# Fitting a minibinder to pyruvate dehydrogenase E1 alpha

This site on the alpha subunit of a bacterial pyruvate dehydrogenase E1 component is largely hydrophobic, with charged and polar groups scattered among its leucines, isoleucines and aromatic rings. A binder has to cover the greasy surface closely while leaving those polar groups with partners or access to water.

The target sequence: MMFCTGLTKRLLSTICSIRKRRGGMRLKREALQSSIAGTKDIGRKEVLHVNLTNESVLSAYKHMLFMRRLEEKVGQLYGMGLIRGFCHLYIGQEAVAAGMYSVLQPSDSVITSYREHGFALSSGESPGKIIAELLGRSTGSSKGKGGSMHIFNVQKNFYGGHGIVGAQVPIGTGIAFANKYKANGGVVFTCLGDGAINQGQVYEAFNMAALWKLPVVYVVENNEYAMGTSVARSSYVSDLYKRGESCGVPGRRVDGMDLFEVIREVSQAAAHCREGNGPILLEMKTYRYRGHSMSDPAKYRTREEVEEIRNNRDPLCIVKSHILEHNMASEEVLTTWEKEIRDEIKKAVEFAEGCPEPSVEELYTDVYK

The starting design, a helical minibinder of 70 residues: SEAERILEYLIDVAEKYPDDDEVLRAALYRGLSTSSRAYRKAIDEGSSSEKIREYRNVVILTIINYRILF

Structure prediction before any mutation:
């Protein structure tokens, strides 16, 4: 049980006593109850429609494009040997991050998988600081130390990095508990990989979240390889969205390559949580085009077929086609955005390359923050 | 244990300075930094699952208490 020691109970009791003396809990509960009552019908319908305006689609596309170009630049830097350690490039996740952040409210929190650059960018981290962190520079998001700076982003409701590796699910569940205790309306989006969902601590968290009706959306990434993976794997050998059912956590599968489906499903999941209905599990199904589909050189004249699959499955291409077909923006505007983003990333790299490496003393400065 | 010392430190500060948000925030942040570092170290060294779980619980508790106050 997470709170079974005498010291843990004493700390929680002391902190809760301090909170009660401030009187904020009662007032926030009354404000939350009034807000819920006033938005009961509106919350379900208006949440579904809030992120589908032309302006919101255009904003989401521009952000997705930025994430893609940033990840491509990170891949170049990694190939040049400038990035230390493991660097996993997660091209194809842009619709998941952009869709989630389109739904977020100021009181919401995001707990990410390890080294998720797109989520860090979406949380408001500057691209220059993200790159400086990857290059091991002292002005990076974690001052070149990895992990500890993401913990510092607690005031921004963004949690990630080395210091919480393997604890993302219980941390997200705990933040949802605090949000419900404070009655602040905050929803927690907790990201986990398909390997993590097999851990016993996940099911302990699911049980608690369901029992206490906690406002947490568990987001499990199902990273299928591009078309050409084995039929057994692509035929849903593991239905991850069902893993919470026995614990009282309903689940839904989401096409993570489709921005509009992500926005709809995340909006519904957030509303479910804000209405006090407890947790929900979303399985984000994504595709990566790499490896096995390019192993058939006898069909190399099917280059148009490979390109068409990439164009039909690439979340950027899907949204771009939607924008052009509905005359939301001209091709010239989209070309201008490409140039602007390229220039901003170039400046971010120049900033990061100009940053100093941390001294030995600087490696220990985060102890007191 | 070190986990117990972190909890005792946080309790002591919370009891001594219940109305001082800057001190409380600094203490909880320090407790979070210390416990997350110990948690990562325990994992990297291959410590017992009990020790890893103990530090994990301190990290979780510290974040929860920070969010309750702030």
């Amino acid at each position: 049980m997470m709170f079974c020691t005498g010291l843990t109970k004493r700390l929680l009791s002391t902190i809760c006593s301090i909170r009660k003396r401030r009187g904020g809990m009662r007032l926030k509960r009354e404000a939350l109850q009034s807000s819920i009552a006033g938005t009961k019908d509106i919350g379900r319908k208006e949440v579904l429609h809030v992120n589908l305006t032309n302006e919101s689609v255009l904003s989401a596309y521009k952000h997705m494009l930025f994430m893609r170009r940033l990840e491509e630049k990170v891949g170049q830097l990694y190939g040049m040997g400038l990035i230390r350690g493991f660097c996993h490039l997660y091209i194809g996740q842009e619709a998941v991050a952009a869709g989630m952040y389109s739904v977020l409210q100021p009181s919401d929190s995001v707990i990410t998988s390890y080294r998720e650059h797109g989520f860090a960018l979406s949380s408001g981290e500057s691209p220059g600081k993200i790159i400086a962190e990857l290059l091991g520079r002292s002005t990076g998001s974690s001052k070149g130390k990895g992990g500890s700076m993401h913990i510092f982003n607690v005031q921004k409701n963004f949690y990630g990095g080395h210091g919480i590796v393997g604890a993302q699910v219980p941390i997200g569940t705990g933040i949802a508990f605090a949000n419900k205790y404070k009655a602040n309306g905050g929803v927690v989006f907790t990201c986990l990989g398909d390997g993590a969902i097999n851990q016993g601590q996940v099911y302990e968290a699911f049980n608690m979240a369901a029992l206490w009706k906690l406002p947490v959306v568990y987001v499990v990434e199902n990273n299928e390889y591009a078309m050409g993976t084995s039929v057994a794997r692509s035929s849903y050998v593991s239905d991850l969205y069902k893993r919470g059912e026995s614990c009282g956590v309903p689940g839904r599968r989401v096409d993570g390559m489709d921005l509009f489906e992500v926005i709809r499903e995340v909006s519904q999941a957030a509303a479910h949580c804000r209405e006090g209905n407890g947790p929900i599990l979303l399985e984000m199904k994504t595709y990566r085009y790499r490896g096995h589909s390019m192993s058939d050189p006898a069909k190399y004249r099917t280059r148009e077929e490979v390109e068409e699959i990439r164009n039909n499955r690439d979340p950027l291409c899907i949204v771009k086609s939607h924008i052009l077909e509905h005359n939301m923006a001209s091709e010239e505007v989209l070309t201008t955005w490409e140039k602007e983003i390229r220039d901003e990333i170039k400046k971010a790299v120049e900033f990061a390359e100009g940053c100093p490496e941390p001294s030995v003393e600087e490696l220990y400065t985060d102890v007191y923050k | 244990s070190e986990a117990e010392r972190i909890l005792e430190y946080l309790i002591d500060v919370a009891e001594k300075y219940p109305d001082d948000d800057e001190v409380l925030r600094a203490a909880l942040y320090r407790g979070l930094s210390t416990s997350s570092r110990a948690y990562r170290k325990a994992i990297d060294e291959g410590s017992s699952s009990e020790k890893i779980r103990e530090y994990r619980n301190v990290v979780i508790l510290t974040i929860i208490n920070y969010r309750i106050l702030f």

Every structure and outcome here is computed by a predictive model, and no binding has been measured. Each round tests a change against the working design, the best one so far.

## Round 1: p.Tyr29Ser

Shrinking Tyr29 in the binder's second helix to serine leaves predicted binding about the same. The tyrosine only grazes target Ile151 and Phe152, and serine makes no lasting contact. The ring apparently contributes little in this setting, and the working design stays as it is.

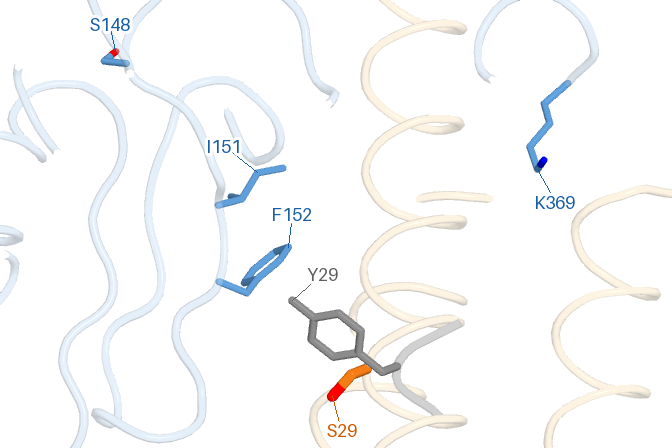
The p.Tyr29Ser change, with the old side chain gray, the new one orange and target residues, including Ile151 and Phe152, blue. Only one of the repeated predictions is pictured each time, with dashes for its possible hydrogen bonds; only those that persist from model to model count as bonds in the text.

## Round 2: p.Arg30Lys

Lysine in place of the binder's Arg30 is comparable by the score and is not adopted. Arginine rests against target Tyr368, which lysine hardly reaches, so this contact seems to matter little.

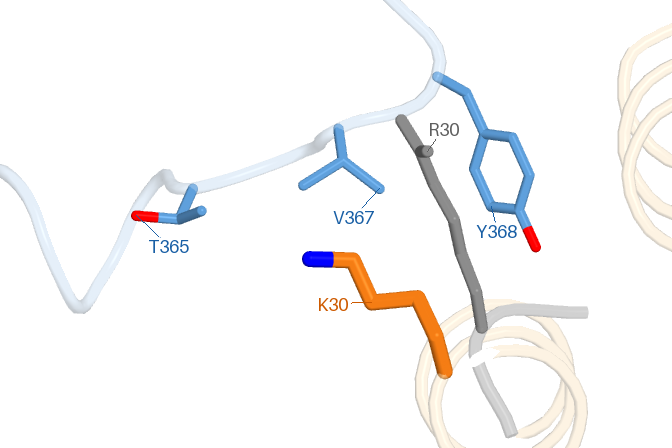
The p.Arg30Lys change beside target Thr365, Val367 and Tyr368.

## Round 3: p.Asn57Leu

With leucine replacing Asn57 in its third helix, the binder is about as likely to bind, by the model. A glancing contact with target Met2 gives way to packing on target Met1, while binder Ile64 loses target Phe3. Gain and loss may cancel, and asparagine stays.

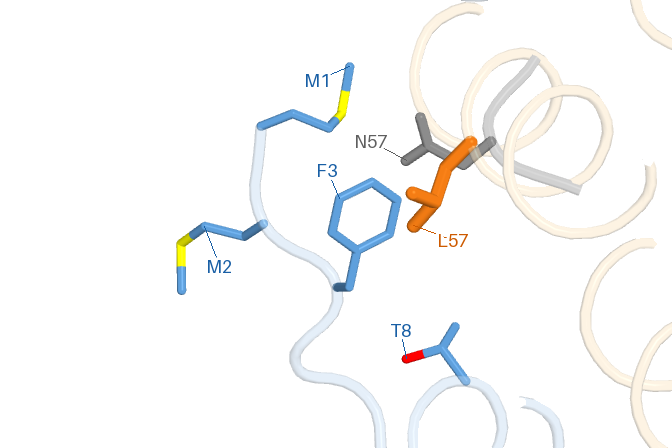
The p.Asn57Leu change with target Met1, Met2 and Phe3.

## Round 4: p.Arg67Pro

Changing Arg67, late in the binder's third helix, to proline makes the modelled interaction far weaker. Arginine hydrogen-bonds to target Asn157, lies against target Ile175 and has a backbone hydrogen bond with target Lys182. With proline, the binder cannot be placed reliably at all. Proline lacks an amide hydrogen and restricts the backbone, so it probably distorts the helix. The change is discarded.

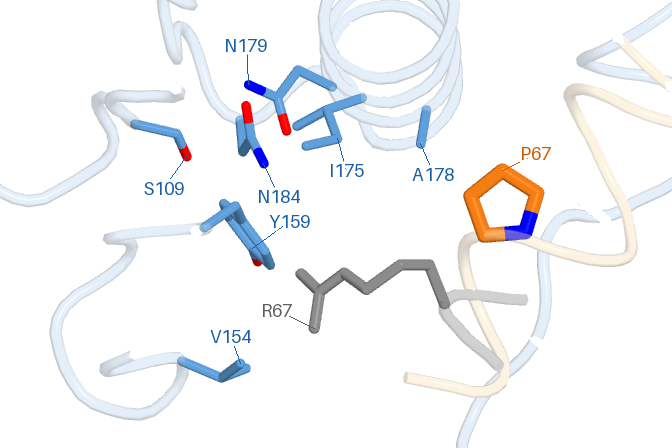
The p.Arg67Pro change among target Tyr159, Ile175 and Ala178.

## Round 5: p.Leu69Phe

A design with phenylalanine for Leu69, at the end of the same helix, is expected to be a weaker binder. The ring keeps leucine's contacts with target Ile15 and Ile18 and adds target Arg22. However, binder Asn65 loses target Leu11 and Leu12, and binder Ile68 loses target Ile15. The new shape may unseat its neighbours, and leucine remains.

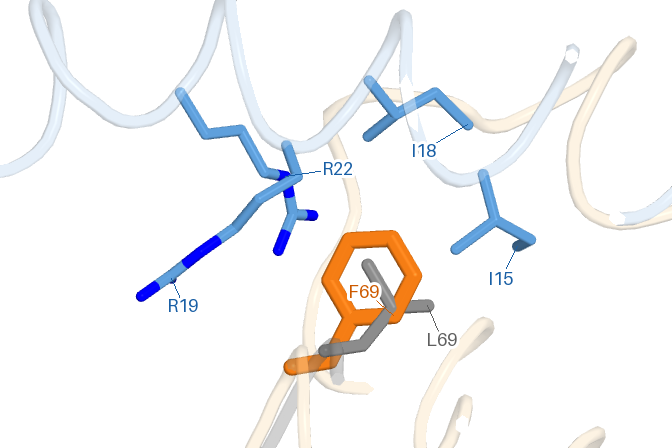
The p.Leu69Phe change near target Ile15, Ile18 and Arg22.

## Round 6: p.Leu32Tyr

Tyrosine in place of Leu32, in the second helix, makes the binder more likely to bind, by the model. Leucine merely brushes target Val154, whereas tyrosine settles against target Ile151 and Phe152. Binder Ile63 also reaches target Ile151, and binder Arg56 gains a salt bridge to target Glu204. The broad ring plausibly seats both helices more snugly. This becomes the working design.

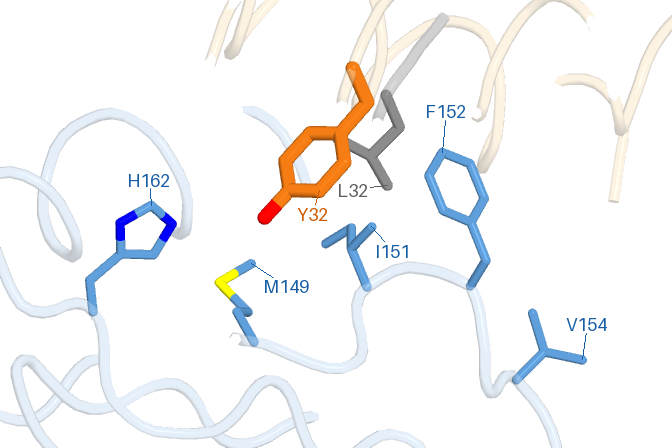
The p.Leu32Tyr change with target Ile151, Phe152 and Val154.

## Round 7: p.Asn65Leu

Swapping Asn65 in the binder's third helix for leucine is inferior by the score, so asparagine is kept. Both side chains touch target Leu11, Leu12 and Ile15, a patch that would seem to suit leucine. Yet binder Asn57, Ile64 and Ile68 lose target Met2, Phe3 and Ile15, respectively, suggesting that leucine shifts the helix.

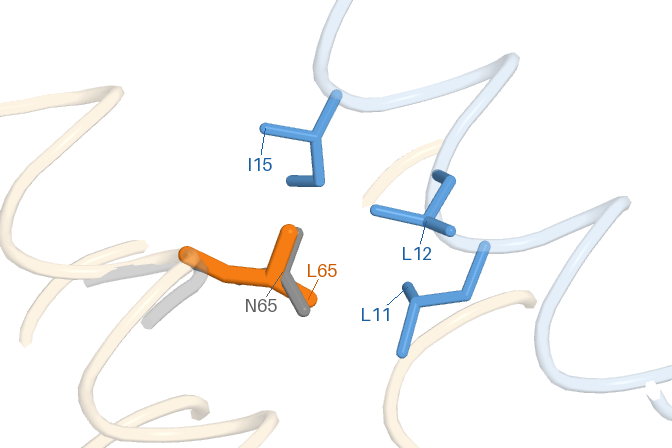
The p.Asn65Leu change beside target Leu11, Leu12 and Ile15.

## Round 8: p.Leu24Phe

The modelled interaction gets weaker when Leu24, in the binder's second helix, becomes phenylalanine. Leucine skims target Ile18 and Arg22. The ring finds no stable partner, and binder Pro18 loses its packing on target Ile18. The added bulk may disturb this edge of the interface, and the change is dropped.

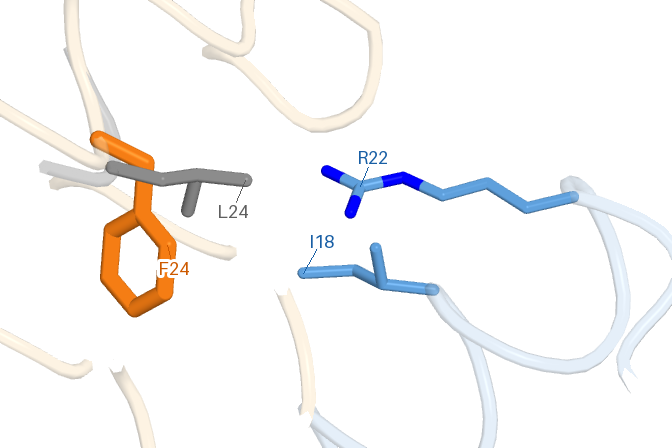
The p.Leu24Phe change with target Ile18 and Arg22.

## Round 9: p.Tyr39Trp

With tryptophan for Tyr39, further along that helix, the design is expected to be a stronger binder. Tryptophan retains tyrosine's packing on target Ile164 and Ala167 and extends to target His162, which also gains a hydrogen bond with binder Ser36. The larger ring probably covers this patch more fully. Although binder Leu69 loses target Arg19, Trp39 joins Tyr32 in the working design.

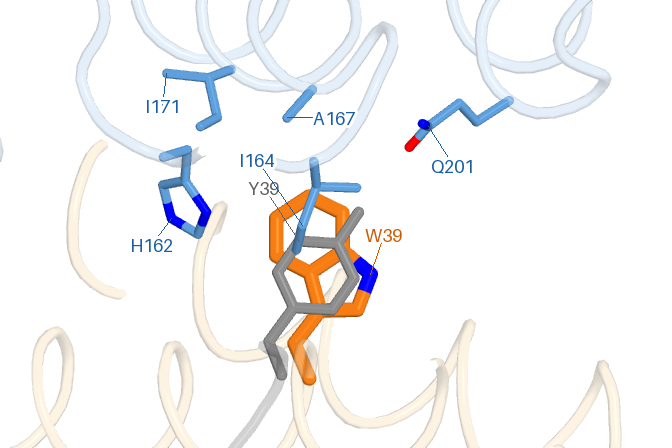
The p.Tyr39Trp change among target His162, Ile164 and Ala167.

## Round 10: p.Ile60Val

Trimming Ile60 in the binder's third helix to valine is superior by the score. Valine keeps the contacts with target Met2 and Pro170 and adds target Ile171, while binder Tyr29 now meets target Met149. Having one carbon fewer may let the binder sit closer. Val60 is carried forward.

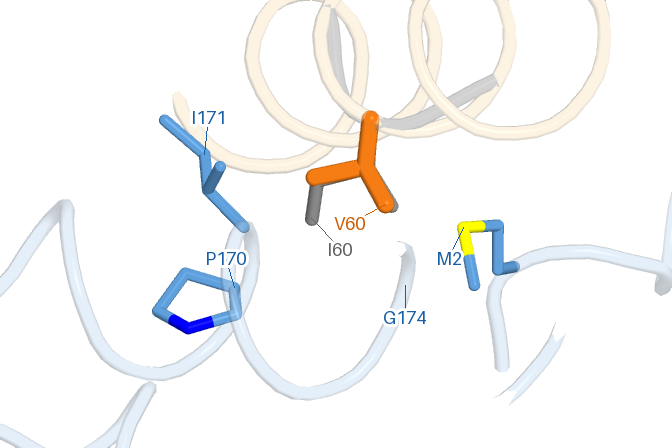
The p.Ile60Val change near target Met2, Pro170 and Ile171.

## Round 11: p.Tyr32Leu

Returning binder Tyr32 to leucine makes the design less likely to bind, by the model. Leucine now reaches target Ile151 and Phe152, as tyrosine does. But binder Tyr29, Ile63 and Tyr66 lose target Met149, Ile151 and Phe152, respectively, and new contacts elsewhere apparently fail to compensate. Tyrosine seems to organize the packing around it, and it stays.

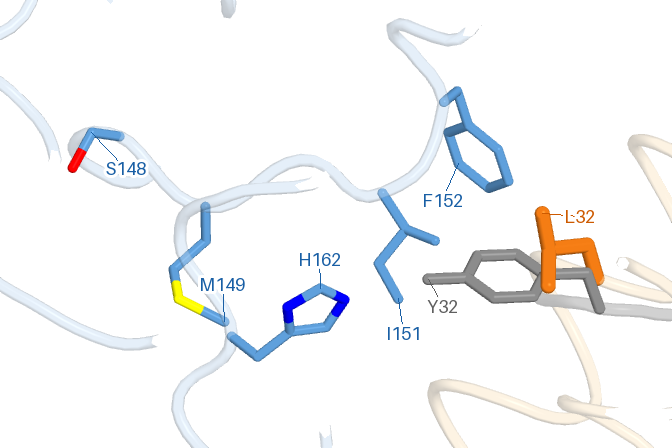
The p.Tyr32Leu change with target Met149, Ile151 and Phe152.

## Round 12: p.Arg40Gln

Glutamine for Arg40, in the binder's second helix, leaves the modelled interaction essentially unchanged. Arginine's hydrogen bond to the backbone of target His162 disappears, but packing on target Ile164 survives. That bond looks dispensable, though the working design retains arginine.

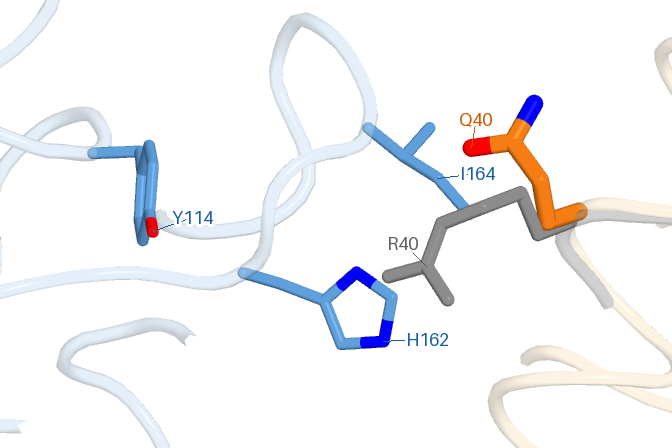
The p.Arg40Gln change beside target His162 and Ile164.

## Round 13: p.Leu69Val

When binder Leu69 becomes valine, the modelled interaction gets weaker. Valine still touches target Ile15 and Ile18, but binder Asn65 loses target Leu12, and binder Arg67 loses its current hydrogen bond to target Tyr159. Since both a larger and a smaller residue fare worse, leucine's particular shape probably matters, and it is kept.

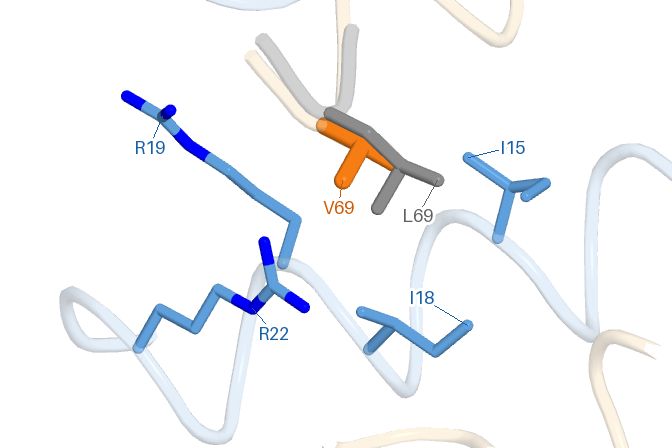
The p.Leu69Val change near target Ile15 and Ile18.

## Round 14: p.Arg67Val

Replacing binder Arg67 with valine is about level by the score and is not carried forward. Valine trades the hydrogen bond to target Tyr159 for packing on target Ile175 and Ala178, and the backbone hydrogen bond with target Lys182 persists. This suggests that proline's problem is its backbone, rather than the missing arginine.

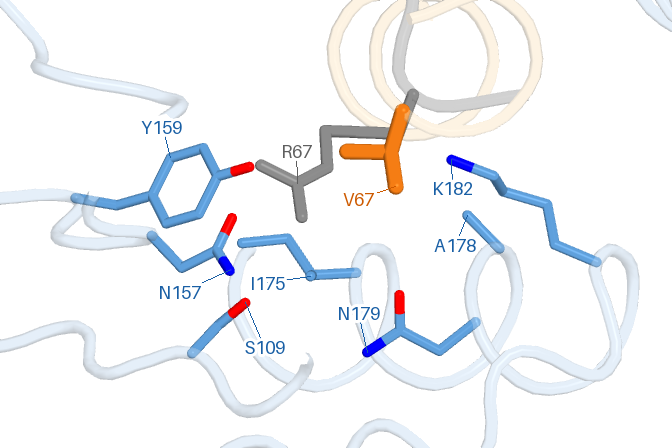
The p.Arg67Val change among target Tyr159, Ile175, Ala178 and Lys182.

## The resulting design: p.Leu32Tyr/p.Tyr39Trp/p.Ile60Val

The best design overall is far more likely to bind than the starting one, by the model, and its interface is predicted with confidence.

Its sequence: SEAERILEYLIDVAEKYPDDDEVLRAALYRGYSTSSRAWRKAIDEGSSSEKIREYRNVVVLTIINYRILF

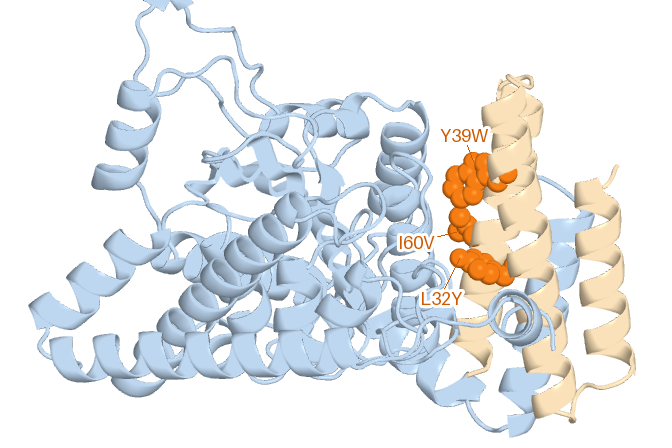
The final complex, with the target pale blue, the binder pale orange and the side chains of p.Leu32Tyr/p.Tyr39Trp/p.Ile60Val as orange spheres.

## What this target wants from a binder

The predictions favor a broad hydrophobic face. Binder Val60, Leu61, Ile63, Ile64, Ile68 and Leu69 supply it along the third helix, while binder Leu7, Leu10 and Ile11 cover target Leu7 and Leu11. Salt bridges link binder Glu15 to target Arg10, binder Asp21 to target Arg22, and binder Arg53 and Arg56 to target Glu204. Apart from binder positions 60 and 69, these roles rest on modelled contacts alone.

Among the residues tried, the model prefers tyrosine at binder position 32, against target Ile151 and Phe152, and tryptophan at 39, against target His162, Ile164 and Ala167. On the binder's third helix it favors compact valine at 60, asparagine at 65 and leucine at 69. Binder positions 30, 40 and 57 each tolerate the alternative tested, and 67 accepts valine.

The predictions argue against proline at binder position 67, phenylalanine at 24, and resizing 69. They also caution against assuming that a greasier residue suits a greasy patch, because a side chain can keep its own contacts while costing its neighbours theirs.